# Mutating a minibinder against a type III secretion protein

The surface this binder covers is long and mostly helical, with leucines near a short loop and charged side chains farther along. It belongs to a type III secretion protein from Hyphomicrobiales, and the binder meets it with two helices.

Target sequence: MRDFSQIVALRQRRLDRMVKAESAEKAAVAQADQACEAAQKAIDDYLEETRTLEIDLLTALLNKRVSVNDLLAVEETLEKTKQKAQELADRREACRTRLAEARERARIVRRERVRSALKLNKSEHIESHLLDERRKAETRAEDAALDEFSEQMAARACGGGGHDT

Starting binder: DDDDKEKFLEAYADELKSLIILQKQKEKLLKNIKKRNKDDDDDEEDKEAIKHLEKLAKRRIKETKKLAEKLKKKIEEAAD

Backbone model:
């Protein structure tokens, strides 16, 4: 009734909150996506930098007299390279997990925003209908008042000049 | 979504391609190590070091094969 515009206003405020929440979640997804891209680039760059390291180290041993200390040093270097690559891969997987979680939260909030928008749209349609019915009633009242006024004016003219020729 | 899945598969396929190339390079290196290991002109101490080098190269090749197989499985799982 007279409180229906308050319902529309309430639903507008809820939609505004959901739009803001969705924007925040989209920003969180973008940040998580950038972190995933940075993690992927880090492992790609490291693998490219070390792609030939093992071949070069072992080839160098073939070209000279080889000692046990030389082998131990090469093996230590290769183990450290392997450990670093694993660390970067673990960071990449952690970033991928965080991205998937951010996307799920964003999907949930988007669904809430869509639902809020549909509820507001339905309320706005009802409000528009109610305002239109009010305008039709006001127009009928104005027409009735004009008809009554015209009858009064005709009665005055008829009563005051009814036998003039 | 489908675009993210395709990007993921492309990255894994590129990584697998790089591992296969590296494996071929390591197998060529192993051939050279085996050739030197057959050289009778090396002294006894050098021969022992080259035997250890061959063993190390074989181990590294096996590790690269394991990584490639693991990555193949990830690609197959993602494609399903």
């Amino acid at each position: 009734m007279r409180d229906f515009s308050q319902i529309v206003a309430l639903r507008q405020r809820r939609l505004d909150r959901m739009v803001k929440a969705e924007s925040a979640e989209k920003a969180a997804v973008a940040q998580a996506d950038q972190a995933c891209e940075a993690a992927q680039k880090a492992i790609d760059d490291y693998l490219e930098e070390t792609r030939t390291l093992e071949i070069d180290l072992l080839t160098a041993l073939l070209n000279k007299r080889v000692s046990v200390n030389d082998l131990l040093a090469v093996e230590e270097t290769l183990e450290k390279t392997k450990q670093k690559a694993q660390e970067l891969a673990d960071r990449r997987e952690a970033c991928r997990t965080r991205l998937a979680e951010a996307r799920e939260r964003a999907r949930i909030v988007r669904r809430e925003r869509v639902r809020s928008a549909l509820k507001l749209n339905k309320s706005e349609h009802i409000e528009s209908h109610l305002l239109d019915e009010r305008r039709k009633a006001e127009t009928r009242a104005e027409d009735a008042a004009l008809d009554e006024f015209s009858e009064q004016m005709a009665a005055r003219a008829c009563g005051g000049g009814g036998h003039d020729t | 979504d489908d675009d993210d899945k395709e990007k993921f598969l492309e990255a894994y396929a590129d990584e697998l391609k790089s591992l296969i190339i590296l494996q071929k390079q390591k197998e060529k290196l192993l051939k050279n190590i085996k050739k030197r290991n057959k050289d009778d002109d090396d002294d006894e101490e050098d021969k022992e070091a080259i035997k250890h080098l061959e063993k190390l190269a074989k181990r590294r090749i096996k590790e690269t094969k394991k990584l490639a197989e693991k990555l193949k499985k990830k690609i197959e799982e993602a494609a399903d």

Every structure and outcome here is computed, with no affinity measurement behind it. All mutations are in the binder, and each candidate is compared with the current lead, initially the starting design.

## Isoleucine in place of Asp46 and Leu56, tryptophan in place of His52, valine in place of Leu53

Q: On the target, Asp46 hydrogen-bonds to Val66's backbone, His52 grazes Leu71, Leu53 rests on Leu61, Leu62 and Leu71, and Leu56 meets Glu75. What happens to binding in this variant?

A: It likely drops sharply, and no reliable pose emerges. Valine may fall short of the leucine cluster, but any of the mutations could be responsible.

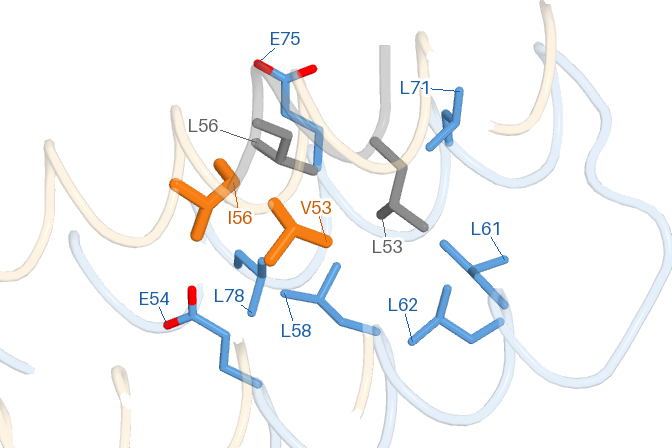
Valine 53 and isoleucine 56 overlaid on the earlier pose near target Leu61, Leu62, Leu71 and Glu75, with old side chains gray, new ones orange and target residues blue. Dashes in these pictures mark polar contacts in a single prediction; the discussion ignores those that don't recur across predictions.

## Threonine in place of Lys74

Q: Lys74 only brushes target Glu93. Is predicted binding better afterward, or not?

A: Not. It's much worse, with no dependable placement. So faint a contact cannot explain that; perhaps threonine's branched side chain unsettles the second helix.

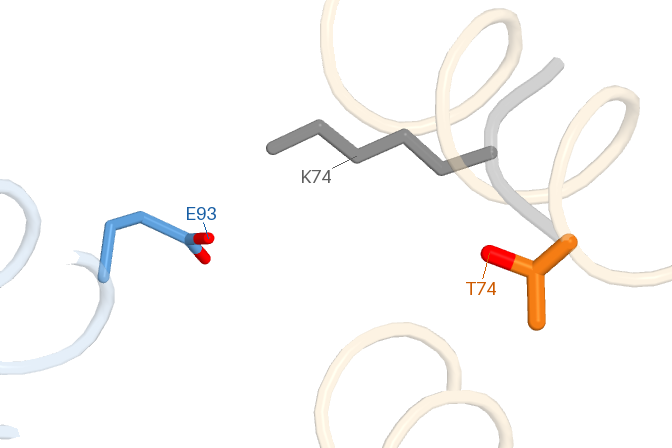
Threonine 74 overlaid on the earlier pose near target Glu93.

## Arginine in place of Lys26, methionine in place of Ala49, tryptophan in place of Leu53, tyrosine in place of Arg60

Q: Lys26 and Arg60 both pair with target Glu54, Ala49 touches target Val66, and Leu53 sits among the target's leucines. Should we expect binding to stay intact, or change?

A: Expect a change, much for the worse. The binder's position becomes uncertain, possibly through crowding or loss of Arg60's charge.

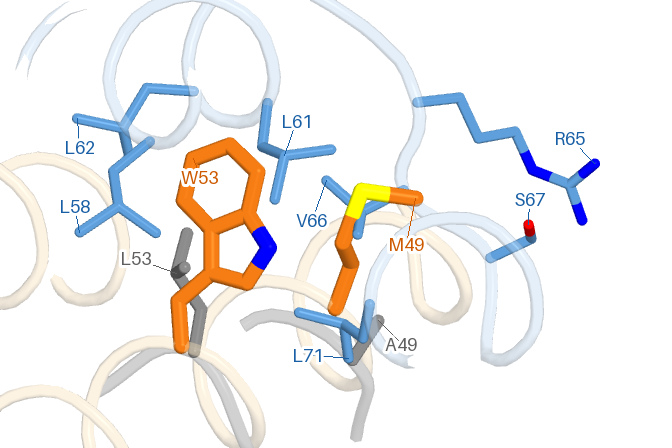
Tryptophan 53 and methionine 49 overlaid on the earlier pose near target Leu61, Leu62, Val66 and Leu71.

## Glycine in place of Ser18

Q: Ser18, in the first helix, has no lasting target contact. What happens to binding?

A: It likely goes up, and this candidate becomes the current lead. Glycine makes no steady contact either, but binder Glu15 now leans on target Leu47. Removing the side chain may let the helix settle differently.

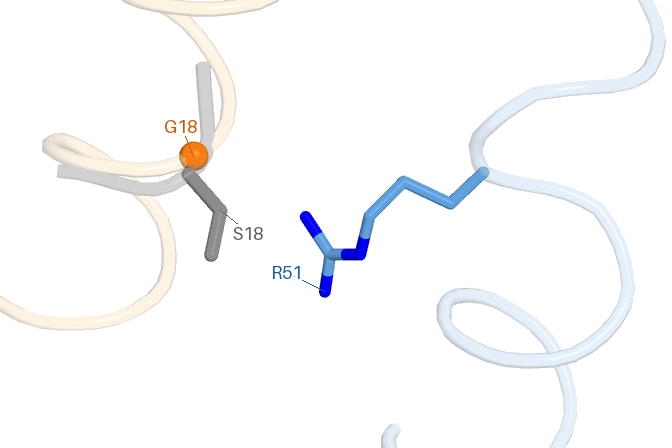
Glycine 18 with target Arg51.

## Tryptophan in place of Asn32 and Arg36

Q: Asn32 skims target Leu62, while Arg36 lies against it and hydrogen-bonds to the backbone of target Leu62 and Lys64. Is predicted binding better, or not?

A: Not. It's far worse, and no convincing complex forms. Two bulky rings may fit poorly where a flexible arginine reaches the backbone.

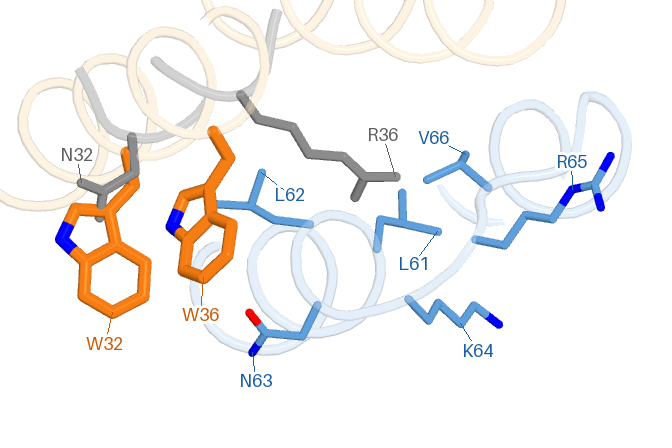
Tryptophans 32 and 36 overlaid on the earlier pose near target Leu62 and Lys64.

## Aspartate in place of Leu29

Q: Leu29 nestles against target Leu58. Should we expect binding to hold, or change?

A: Expect a steep fall, with no trustworthy pose. Aspartate probably pays heavily for shedding water against a greasy surface.

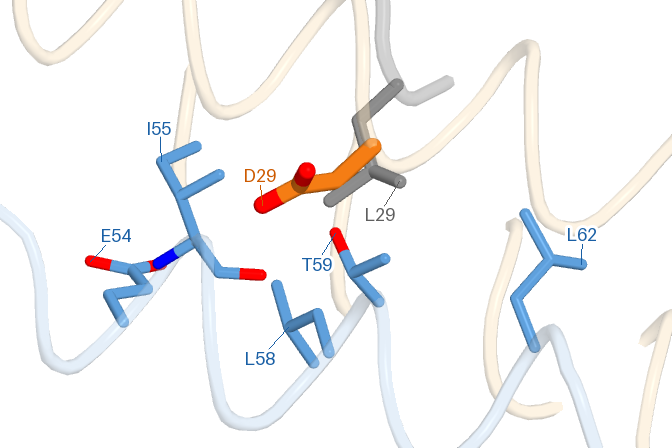
Aspartate 29 overlaid on the earlier pose near target Ile55, Leu58 and Leu62.

## Asparagine in place of Asp46, alanine in place of Arg60

Q: In the current lead, Asp46 grazes target Arg65 and Val66, and Arg60 forms a salt bridge with target Glu54. What happens to binding?

A: It likely goes down. Asn46 rests on Arg65 and hydrogen-bonds to Val66's backbone, while Ala60 still touches Glu54 but cannot pair with its charge. That loss may outweigh the gain; binder Phe8 also leaves target Arg96.

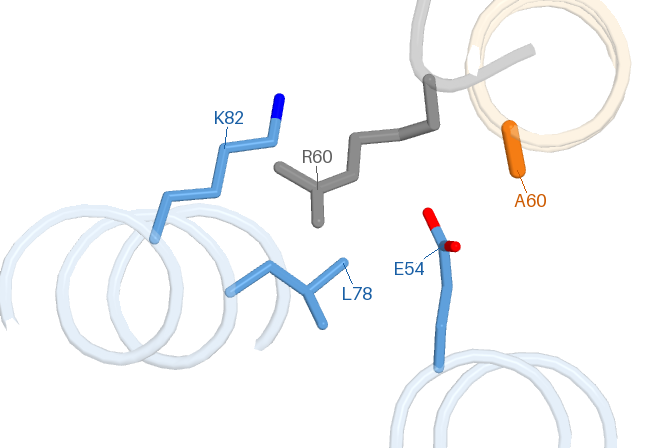
Alanine 60 with target Glu54, Leu78 and Lys82.

## Aspartate in place of Arg59

Q: Arg59 makes a salt bridge with target Glu75. Is predicted binding better, or not?

A: Not. It's much worse, and the model cannot place the binder reliably. Reversing the charge presumably turns attraction into repulsion.

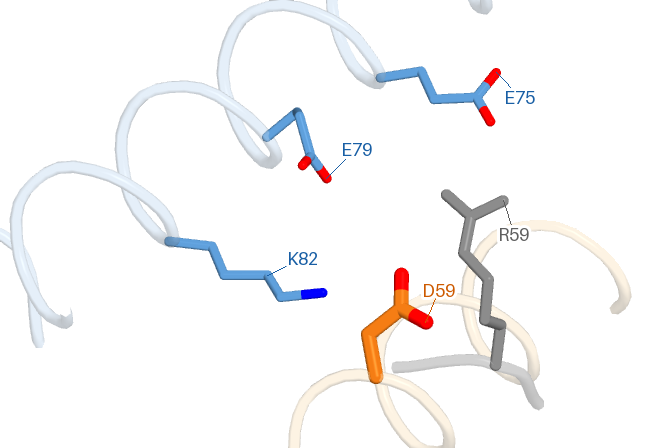
Aspartate 59 overlaid on the earlier pose near target Glu75, Glu79 and Lys82.

## Isoleucine in place of Leu56, histidine in place of Arg59

Q: Both original residues meet target Glu75, Leu56 by packing and Arg59 by charge. Should we expect binding to stay intact, or change?

A: Expect a change for the worse. Ile56 keeps its contact, but His59, shorter and mostly neutral, finds no steady partner. The missing salt bridge is a plausible cause, though isoleucine may contribute.

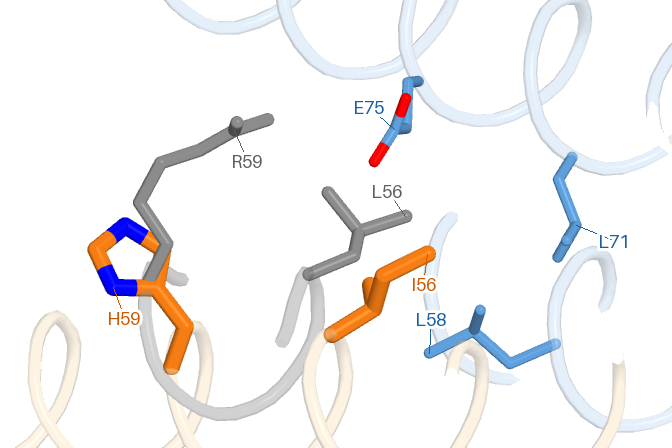
Isoleucine 56 and histidine 59 with target Leu58, Leu71 and Glu75.

## Asparagine in place of Lys26

Q: Lys26 lies along target Glu54 and pairs with its charge. What happens to binding?

A: It likely plunges, leaving no credible pose. Short, polar asparagine probably replaces neither the packing of lysine's hydrocarbon stem nor its charge.

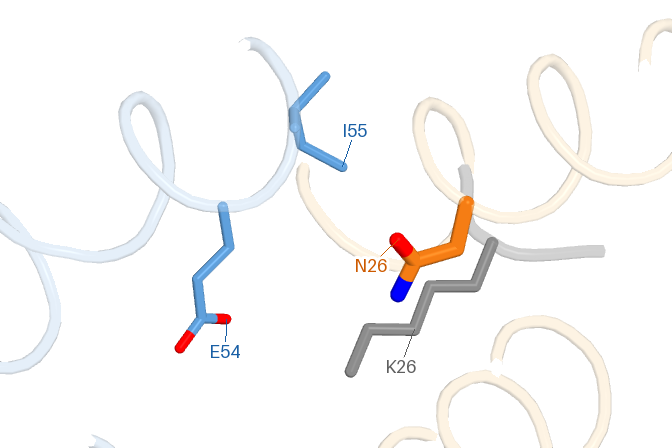
Asparagine 26 with target Glu54 and Ile55.

## Tyrosine in place of Asp4, arginine in place of Gln25

Q: Asp4 pairs with target Arg103 but sits near the similarly charged target Asp33; Gln25 touches target Ile55. Is predicted binding better, or not?

A: Not better; about unchanged, so the current lead stays. Tyr4 lies against target Asp33, Leu99 and Arg103, and Arg25 keeps the Ile55 contact. New packing and relieved repulsion may offset the lost salt bridge.

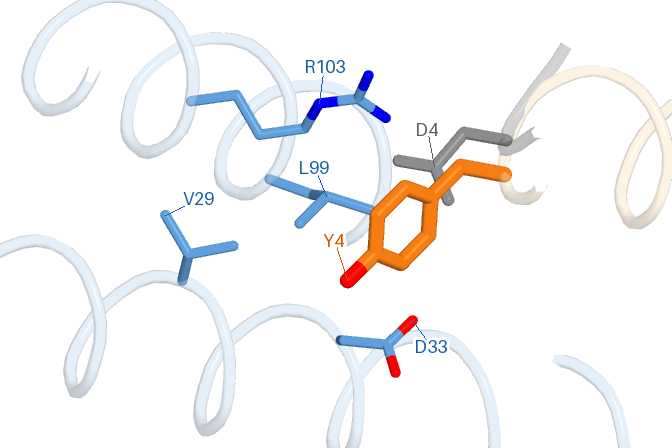
Tyrosine 4 with target Asp33, Leu99 and Arg103.

## Glutamine in place of Asp46

Q: Asp46 hardly reaches Arg65 and Val66 in the target's loop. Should we expect binding to hold, or change?

A: Expect a change for the better, and this becomes the current lead. Gln46 rests on Arg65 and hydrogen-bonds to Val66's backbone, and binder Arg36 gains a bond to target Leu61's backbone. A longer, neutral amide seems to suit the loop.

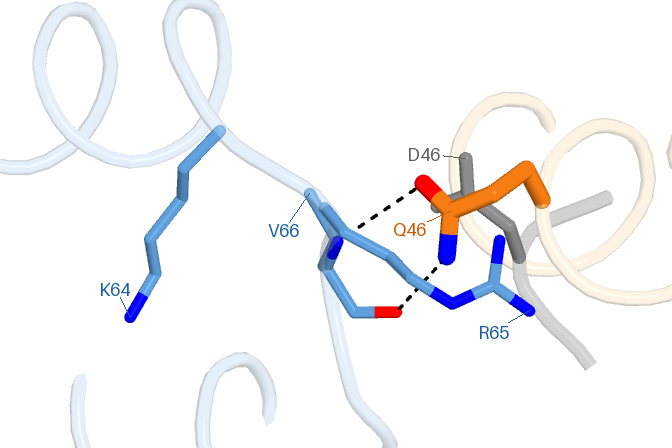
Glutamine 46 with target Lys64, Arg65 and Val66.

## Arginine in place of Lys7, phenylalanine in place of Ile50

Q: Lys7 forms salt bridges with target Asp33 and Glu37; Ile50 just brushes target Val66. What happens to binding?

A: It likely goes up, and both mutations carry forward. Arg7 keeps both bridges, though it nears target Arg103's positive charge, while Phe50 covers target Leu62 and Val66. That added hydrophobic contact may help, but neither mutation is tested alone.

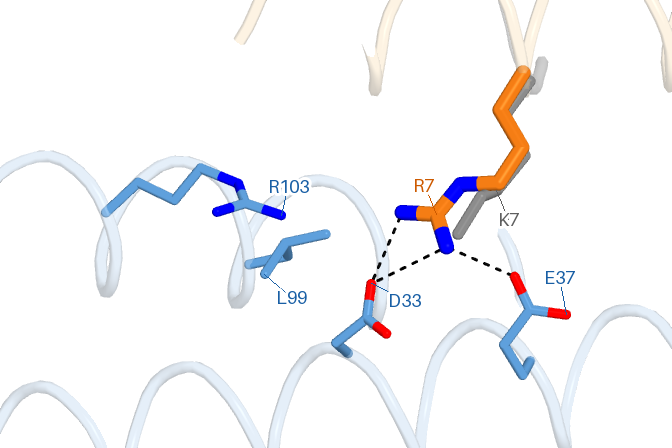
Arginine 7 with target Asp33, Glu37 and Arg103.

## Asparagine in place of Asp1 and Ala49, aspartate in place of Tyr12, leucine in place of Lys26

Q: On the target, Asp1 grazes Arg103, Ala49 touches Val66, Tyr12 hydrogen-bonds to Glu93 and Arg96, and Lys26 pairs with Glu54. Is predicted binding better, or not?

A: Better, yes, and all four mutations join the current lead. Asn1 still only grazes Arg103, but Asp12 forms a salt bridge with Arg96, and Asn49 bonds to Val66's backbone and touches target Leu71. Leu26 rests on target Glu54 and Ile55, suggesting that packing can stand in for charge there. The credit cannot be divided.

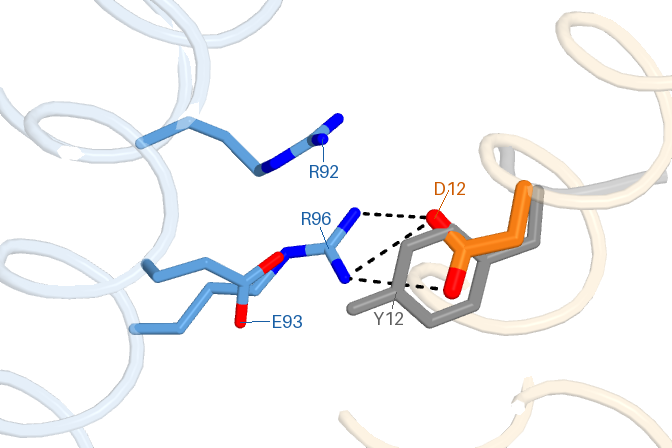
Aspartate 12 with target Arg92, Glu93 and Arg96.

## Lysine in place of Asp2, alanine in place of Lys74

Q: Asp2 has no steady target contact. Lys74 now pairs with target Glu93, close to target Arg92 and Arg96. Should we expect binding to stay intact, or change?

A: Expect it roughly intact; the current lead stays. Neither new residue holds a target contact, and losing attraction and repulsion together may even out. Alanine favors helices, which could explain why it is tolerated where threonine is not.

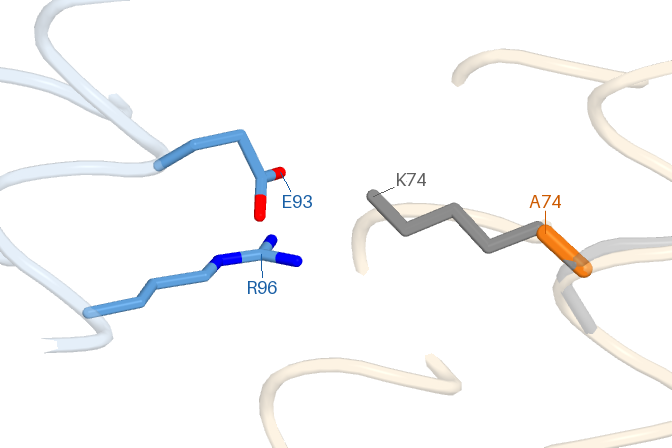
Alanine 74 with target Glu93 and Arg96.

## Tyrosine in place of Phe8, methionine in place of Ala11, aspartate in place of Glu15, serine in place of Leu56

Q: On the target, Phe8 touches Cys36 and Arg96, Ala11 meets Gln40, Glu15 contacts Leu47 and pairs with Arg92, and Leu56 covers Glu75 and Leu78. What happens to binding?

A: It likely falls a long way. Met11 keeps Gln40, but Tyr8 loses Cys36. Asp15 retains its salt bridge yet leaves Leu47 and approaches negative target Asp44. Ser56 trades its packing for a hydrogen bond to Glu75. These scattered packing losses may add up.

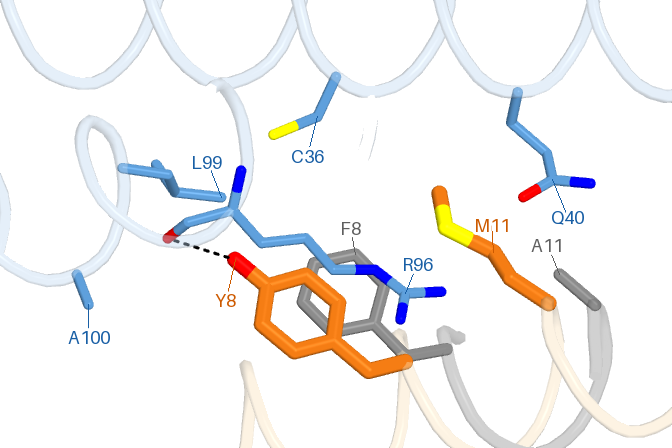
Tyrosine 8 and methionine 11 with target Cys36, Gln40 and Arg96.

## Alanine in place of Arg60

Q: Arg60 lies across target Glu54 and Leu78 and forms a salt bridge with Glu54. Is predicted binding better, or not?

A: Not. It's far worse, with no reliable pose. With leucine at binder position 26, Arg60 is Glu54's only salt-bridge partner, which may be why this costs more than the earlier candidate containing Ala60.

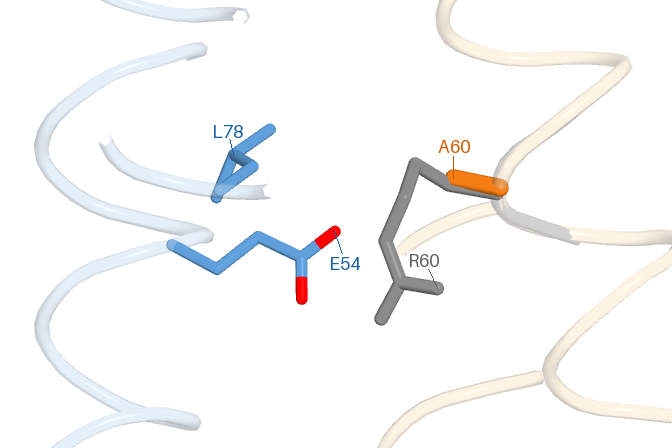
Alanine 60 overlaid on the earlier pose near target Glu54 and Leu78.

## The resulting design

The best design carries Asn1, Arg7, Asp12, Gly18, Leu26, Gln46, Asn49 and Phe50. It is predicted to bind far better than the start, with a confidently modelled interface.

Final binder: NDDDKERFLEADADELKGLIILQKQLEKLLKNIKKRNKDDDDDEEQKENFKHLEKLAKRRIKETKKLAEKLKKKIEEAAD

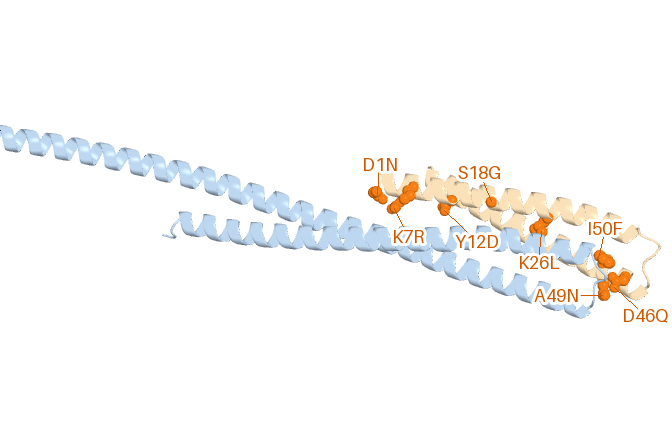
The whole final complex, target pale blue and binder pale orange, with side chains that differ from the start as orange spheres.

## What this target wants

The predictions favor hydrophobic side chains at binder positions 26, 29, 33, 50, 53 and 56, covering target Ile55, Leu58, Leu61, Leu62, Val66, Leu71 and Leu78. At the loop they favor amides at binder positions 46 and 49, bonding to target Val66's backbone, with binder Asp43 and Glu45 facing target Arg65.

Elsewhere they favor complementary charges, especially binder Arg59 opposite target Glu75 and binder Arg60 opposite target Glu54. The first helix adds Arg7 against target Asp33 and Glu37, Asp12 against target Arg96, and Glu15 against target Arg92, with glycine preferred to serine at 18.

They argue against shortening Arg59 or Arg60, and against asparagine at 26, aspartate at 29 or threonine at 74. Tryptophans near the leucine patch and replacements for Leu53 or Leu56 also fare poorly, though only in combinations, so those warnings are less certain.